# Mutating a helical minibinder against RusA

RusA is a bacterial endonuclease that resolves four-way DNA junctions. The site here centers on one helix, with an arginine-rich stretch leading into a patch of small and hydrophobic side chains.

Target sequence: MSPHDRLLELPYPPSVNHIWRRLGSRTVLSREGRRYRASVCAALAVMRVVRMSGRLEVRVTVCPPDNRRRDLDNVQKALLDALAKGGAYRDDSQIDRLMVERGPVTPGGKVLVVITQMPGSTGEHA

Starting binder, 68 residues: DFFEFLKERLKKVTSIDELRDFVARVTRAFKKSVKDDDDDGDDEDLDEFFKEIRKMFAKKFKKLAKKQ

Backbone model:
């Protein structure tokens, strides 16, 4: 792993059905969504993650807690928003490549995230 | 599970000063996570979550104090 790469072991997010709630005309984070965001922010702080600038590739390995069928796209929005809130990057619009794969079933579930600057990276895509 | 993540990271903390830094860091992260959500958020929704985490910290403080 290059010195620009950071392997982040993070909590497994709640399902999309449990992350968001309607509040009148708005969609807001549910209780579980807020807990998840707080958990990711704290994990990033404990790992002393610093903000990465420029155009980014994000690789996500989703290790579900059991064999129940789950859509891969259920995890991305909550995870990517939490990473931005926790300071891994300024905004998920910095992400030019997102790769998501299903990993092995792991008790308790987890998500492995690797964030790298894109090839040629320190020059950024100007 | 986030509680298991914290337990594993707390195992690496071996002094009161390290624990104070760890707690301060987590506390700031929690405040950051809810900042600007006061329009949407309910502080009570997170109170029990934070309370359980503070219990873990208190147990670790007691454990480290006994090792002096």
């Amino acid at each position: 792993m290059s010195p620009h790469d950071r392997l982040l072991e993070l909590p497994y997010p709640p399902s999309v059905n449990h992350i968001w709630r309607r509040l009148g005309s708005r969609t807001v984070l549910s209780r579980e969504g807020r807990r998840y965001r707080a958990s990711v922010c704290a994990a990033l702080a404990v790992m002393r993650v610093v903000r990465m600038s420029g155009r980014l590739e994000v690789r996500v390995t989703v290790c579900p807690p059991d064999n129940r069928r789950r859509d891969l796209d259920n995890v991305q929005k909550a995870l990517l928003d939490a990473l931005a809130k926790g300071g891994a990057y300024r905004d998920d619009s910095q992400i030019d490549r997102l790769m998501v794969e299903r990993g092995p079933v792991t008790p308790g579930g987890k998500v492995l995230v690797v964030i790298t600057q894109m090839p040629g990276s320190t020059g950024e895509h100007a | 599970d986030f509680f298991e993540f914290l337990k594993e990271r707390l195992k690496k903390v071996t002094s009161i000063d390290e624990l104070r830094d760890f707690v301060a860091r987590v506390t700031r992260a929690f405040k950051k996570s809810v900042k600007d959500d006061d329009d949407d958020g309910d502080d009570e929704d997170l109170d029990e979550f934070f309370k359980e985490i503070r219990k873990m910290f208190a147990k670790k403080f007691k454990k480290l104090a006994k090792k002096q």

The binder's first two helices cover the patch around target A38, A42, A43 and V46, while an acidic loop and the third helix face target R31, R34, R35 and R37. All structures and outcomes here come from prediction, with no experiment to confirm them. Mutations are always in the binder, and each variant is built on and compared with the best design so far.

## D1→S and S33→A

D1→S with S33→A leaves predicted affinity essentially unchanged, and the starting design stays. Binder position 1 only grazes the target either way. Alanine keeps serine's backbone hydrogen bond to target R37 and its packing on R37, A38 and C41, so the hydroxyl seems dispensable.

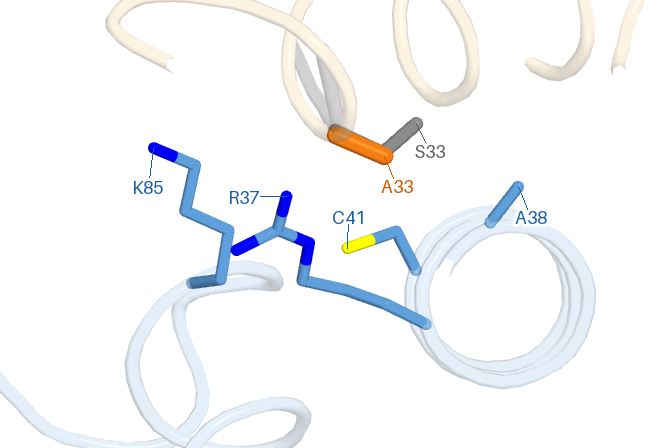
S33→A beside target R37, A38 and C41, with the old side chain gray, the new one orange and target residues blue. Dashes in these pictures mark polar contacts in a single prediction; the description keeps to bonds found in a majority of the models.

## R9→V and S33→Q

With R9→V and S33→Q, the modelled interaction gets much weaker. Valine still reaches target V46, but glutamine retains only target A38 and loses the backbone hydrogen bond. A longer side chain may not fit this close approach between helices.

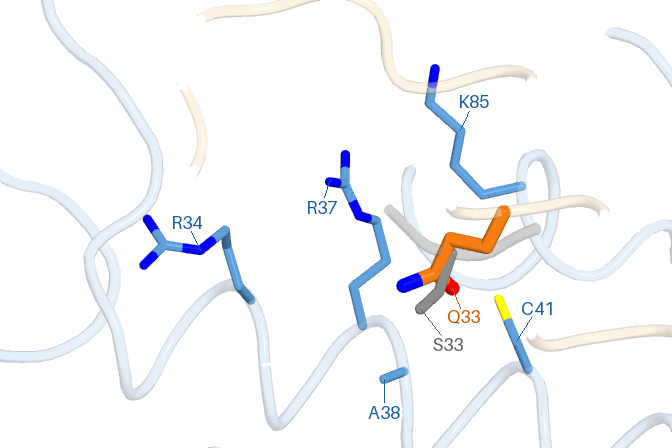
S33→Q with target R37, A38 and C41.

## F5→N and D40→N

F5→N plus D40→N is expected to reduce affinity sharply. Binder N5 gives up the packing on target A43, and N40 hardly meets the target. New salt bridges form from the loop, but probably cannot make up for a polar amide on the hydrophobic face.

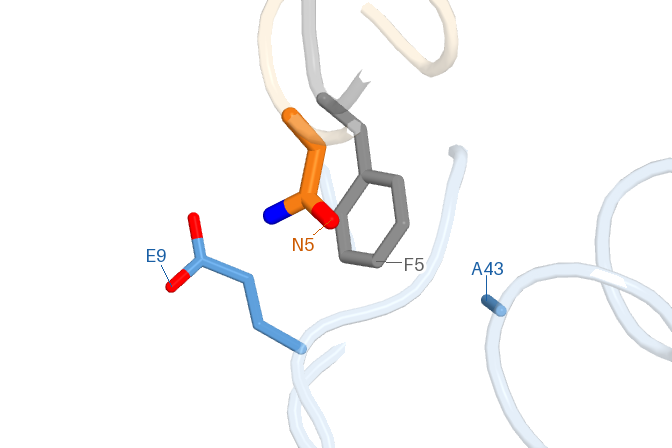
F5→N with target E9 and A43.

## F2→P and E48→D

F2→P with E48→D outperforms the starting design in silico and becomes the best design so far. Proline, well suited to a helix start, keeps target P11 and S39 and trades A42 for R35. Binder D48 forms a salt bridge with target R31, where glutamate had no stable partner.

Binder D1 and F3 also engage target R35, and F3 reaches S39. The first helix appears to settle differently, though neither mutation can be credited alone.

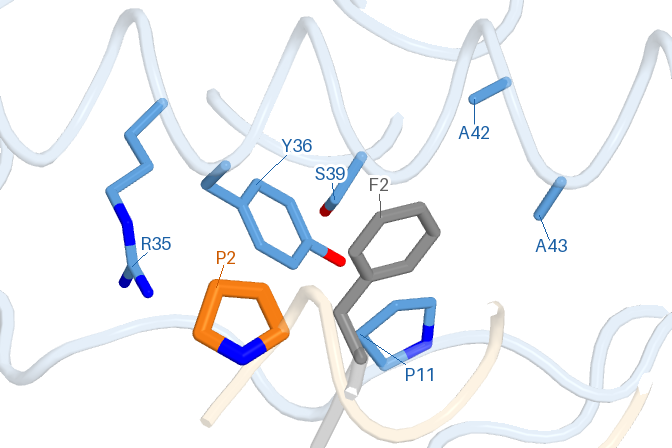
F2→P with target P11, R35, S39 and A42.

## P2→H and A29→F

P2→H and A29→F together are computed to be strongly unfavorable. No reliable binding pose emerges, so there are no new contacts to read. Binder A29 had rested against target C41 and A42, where a phenyl ring may lack room.

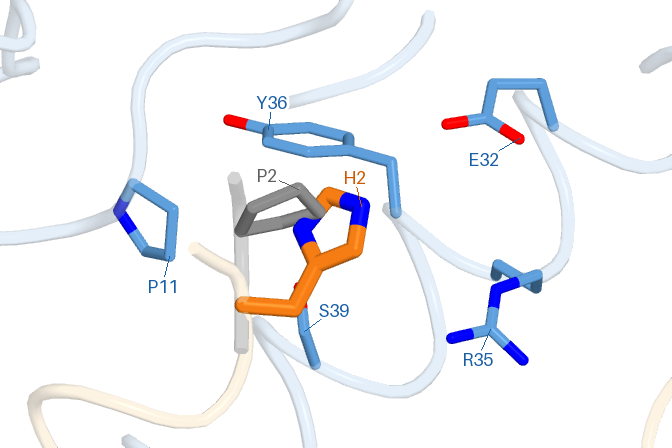
P2→H with target P11, R35 and S39.

## F5→I and F22→V

The pair F5→I and F22→V underperforms by a wide margin in silico. In the best design so far, binder F5 lies on target E9, L10, P11 and K110; isoleucine covers L10, P11, A43 and M47. Binder V22 no longer reaches target V46, and binder L6, A29 and F30 all leave target A42, suggesting a loosened hydrophobic center.

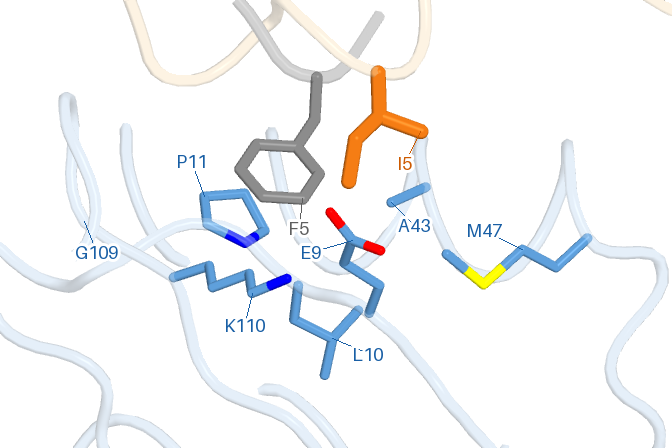
F5→I with target L10, P11, A43 and M47.

## R9→V and D45→E

Predicted affinity falls steeply with R9→V and D45→E. Valine packs on target V46 in place of M47. Glutamate preserves the charge but moves to target R31 and loses the salt bridge to R34, so side-chain length may matter here.

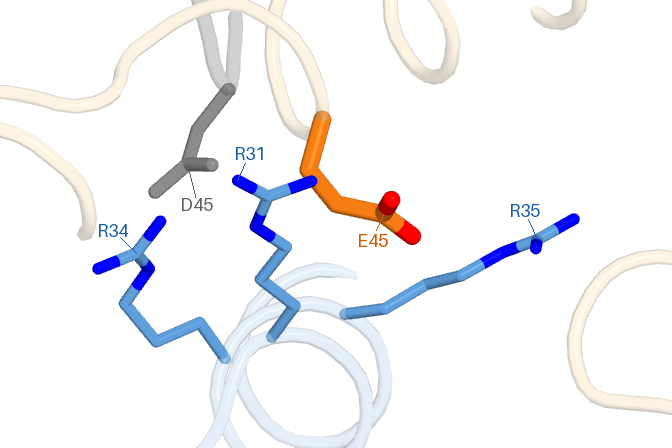
D45→E among target R31, R34 and R35.

## F5→I and E52→R

Combining F5→I with E52→R makes the modelled interaction far weaker. Binder E52 had formed a salt bridge with target R35, and arginine puts a like charge there. The pose shifts, leaving isoleucine on target S39, A42 and A43. Repulsion is a plausible contributor, although the two effects are not separated.

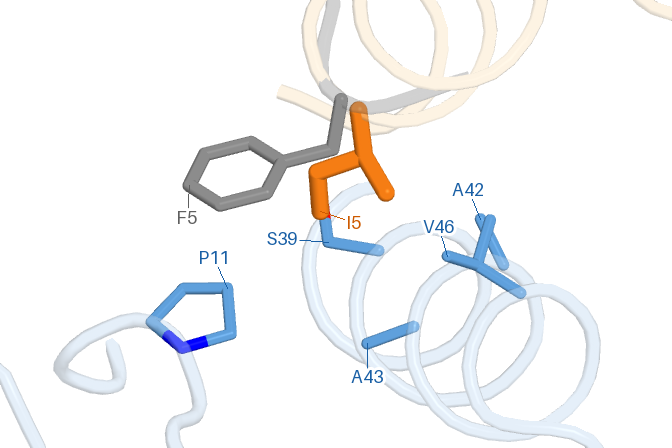
F5→I near target S39, A42 and A43, with the old binder laid onto the new pose.

## F22→Y and D45→I

F22→Y with D45→I is expected to reduce affinity greatly. Tyrosine still packs on target V46, but isoleucine cannot pair with target R34, and binder E52 loses target R35. Loop aspartates pick up R34, apparently without compensating for the third helix's lost salt bridges.

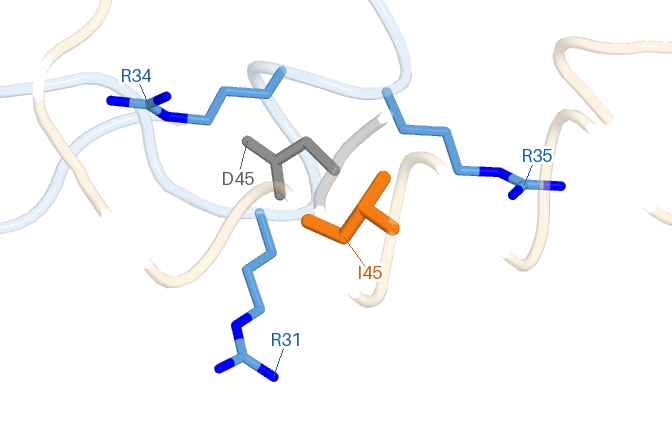
D45→I with target R31, R34 and R35.

## F22→W and A29→Y

F22→W and A29→Y prove highly unfavorable in the computation. Tryptophan holds on to target V46, while tyrosine swaps target A42 for A38. Binder L6 and F30 also lose A42, and binder S33 loses its backbone hydrogen bond, as if the added bulk wedges the helices apart.

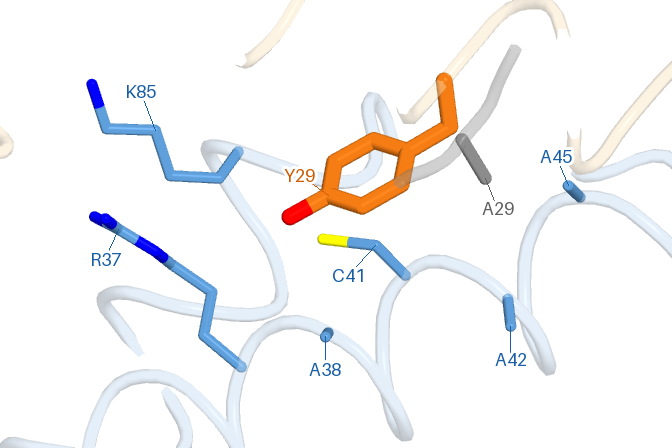
A29→Y with target A38, C41 and A42.

## P2→Y and R9→M

P2→Y with R9→M underperforms in silico. Both new side chains gain contacts: tyrosine adds target Y36 and a hydrogen bond to target E32, and methionine spans target A43, V46 and M47. However, binder D1 and F3 lose target R35, which may outweigh those gains.

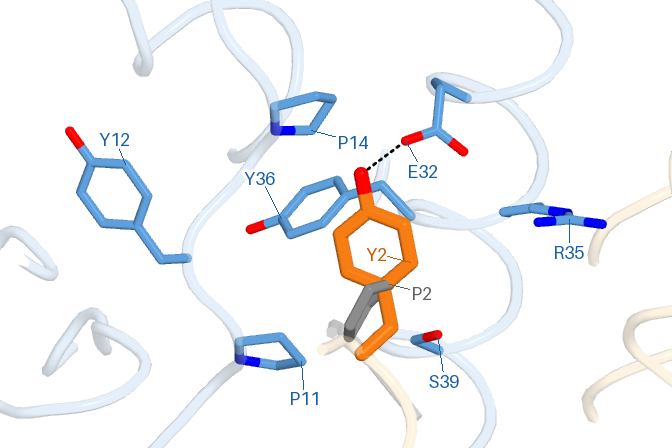
P2→Y with target P11, E32, R35 and Y36.

## P2→Q and A29→L

A large drop in predicted affinity follows P2→Q and A29→L. The binder has no dependable pose, so contacts cannot explain it. Every enlargement of A29 has fared poorly in the models, though always alongside another mutation.

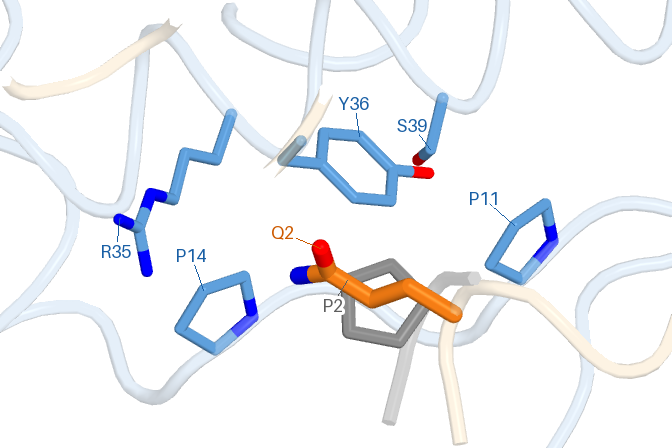
P2→Q with target P11, R35 and S39.

## P2→Y and D36→K

The modelled interaction gets weaker with P2→Y and D36→K. Binder D36 only brushed target K85, and lysine finds no lasting partner. Tyrosine again reaches target Y36 while binder D1 and F3 lose their hold, a repeat suggesting that the ring displaces its neighbors.

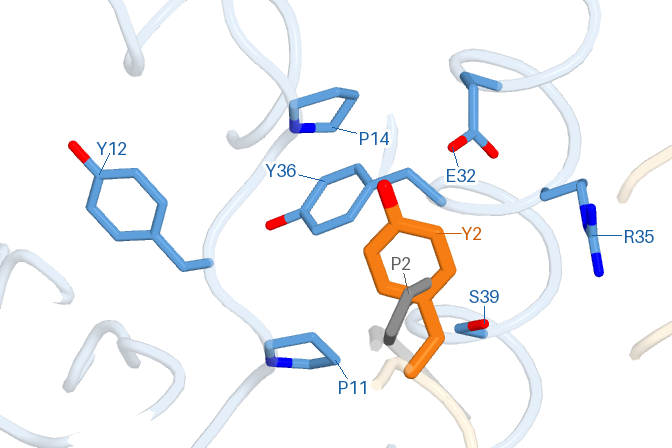
P2→Y beside target R35, Y36 and S39.

## F5→W and F49→I

F5→W plus F49→I is computed to be unfavorable. Tryptophan spreads over target P11, A43, V46 and M47 and hydrogen bonds to the backbone of target E9. Isoleucine keeps only target R35, where phenylalanine also covered R34 and A38, and binder E52 loses its salt bridge. The cost may therefore lie in the third helix.

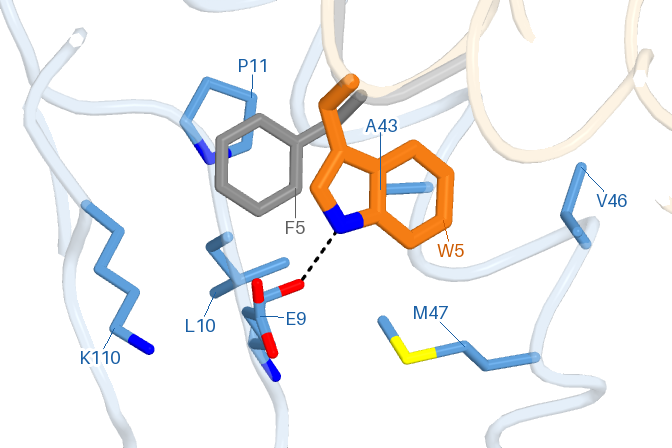
F5→W with target E9, P11, A43, V46 and M47.

## P2→L and F3→L

P2→L with F3→L is expected to reduce affinity substantially. Binder L2 moves to target S39 and A42, L3 makes no stable contact, and D1 loses its salt bridge. The N-terminus thus releases target R35, perhaps because leucine offers less flat surface than phenylalanine for an arginine to lie against.

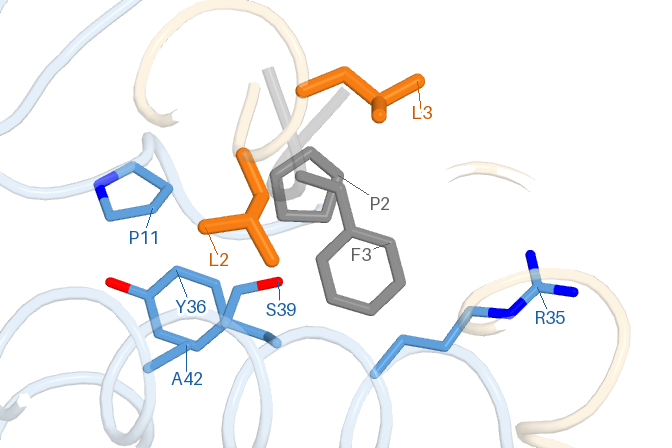
P2→L and F3→L with target P11, R35, S39 and A42.

## F5→V and E8→P

F5→V with E8→P is expected to enhance affinity, and this variant becomes the best design so far. Valine packs compactly on target L10, P11 and A43. Binder P2 leaves target R35, but binder F3 gains target A38 and binder D48 adds a salt bridge to R35.

Position 8 has no steady target contact before or after, so any effect of proline is presumably through the helix's shape. Since the similar isoleucine appeared in two much poorer variants, valine alone cannot be given the credit.

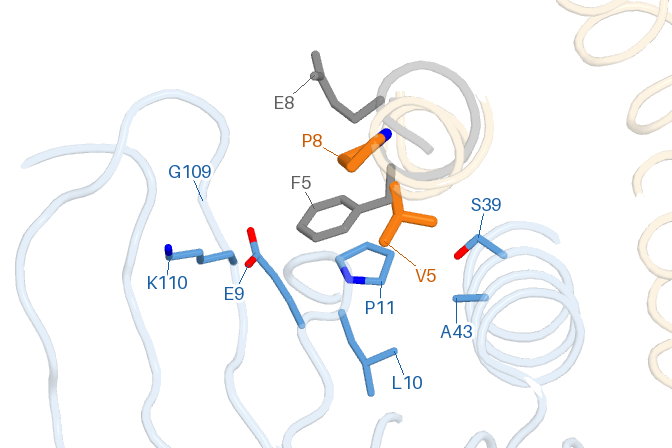
F5→V and E8→P with target L10, P11 and A43.

## S33→A and F49→Y

S33→A with F49→Y underperforms heavily in silico. Alanine again preserves serine's contacts, which points toward tyrosine as the likelier cause. Binder Y49 keeps target R35 but loses R34 and A38, and the salt bridges from binder D1 to target R35 and binder D48 to target R31 disappear. The added hydroxyl may not fit here.

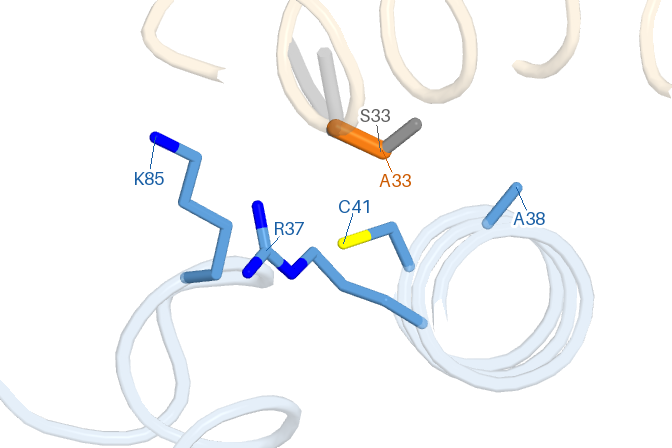
S33→A with target R37, A38, C41 and K85.

## The resulting design

The best design overall carries F2→P, E48→D, F5→V and E8→P. Its modelled interface is confident, and it far outperforms the starting binder in silico.

Final sequence: DPFEVLKPRLKKVTSIDELRDFVARVTRAFKKSVKDDDDDGDDEDLDDFFKEIRKMFAKKFKKLAKKQ

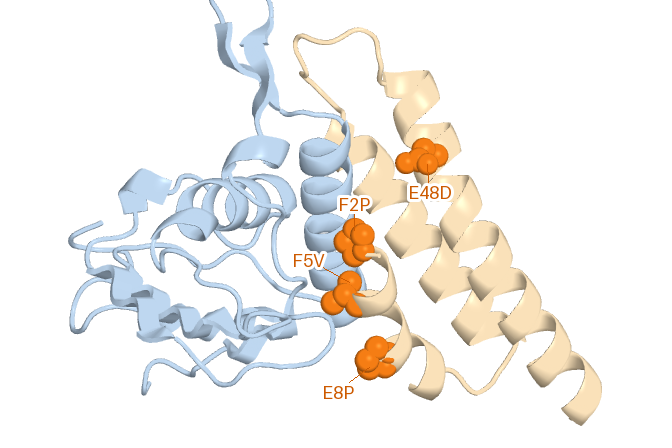
The final complex, with the target pale blue, the binder pale orange and the side chains that differ from the start as orange spheres.

## What RusA wants from a binder

The predictions favor close hydrophobic packing along the target helix, flanked by acidic side chains. Because mutations came in pairs, single-position preferences remain inferences.

Small residues suit binder positions 29 and 33, against target A38, C41 and A42. Binder L6 and F30 cover target A42, and F22 and R9 cover target V46. At the N-terminus, the models favor P2 and V5 around target P11, with P8 farther along and F3 lying on target R35, A38 and S39.

The target's arginines call for carboxylates: binder D1 for R35, D45 for R34, D48 for R31 and R35, D21 for R48, and D37 to D39 for R37, R26, R21 and R34. Phenylalanine is the preferred residue at binder position 49, across target R34, R35 and A38.

The predictions argue against bulk at binder positions 2, 29 and 33, shrinking F3 or F22, replacing D45 or F49, and placing a positive charge beside target R35. Extra contacts at one position tend not to help when its neighbors lose theirs.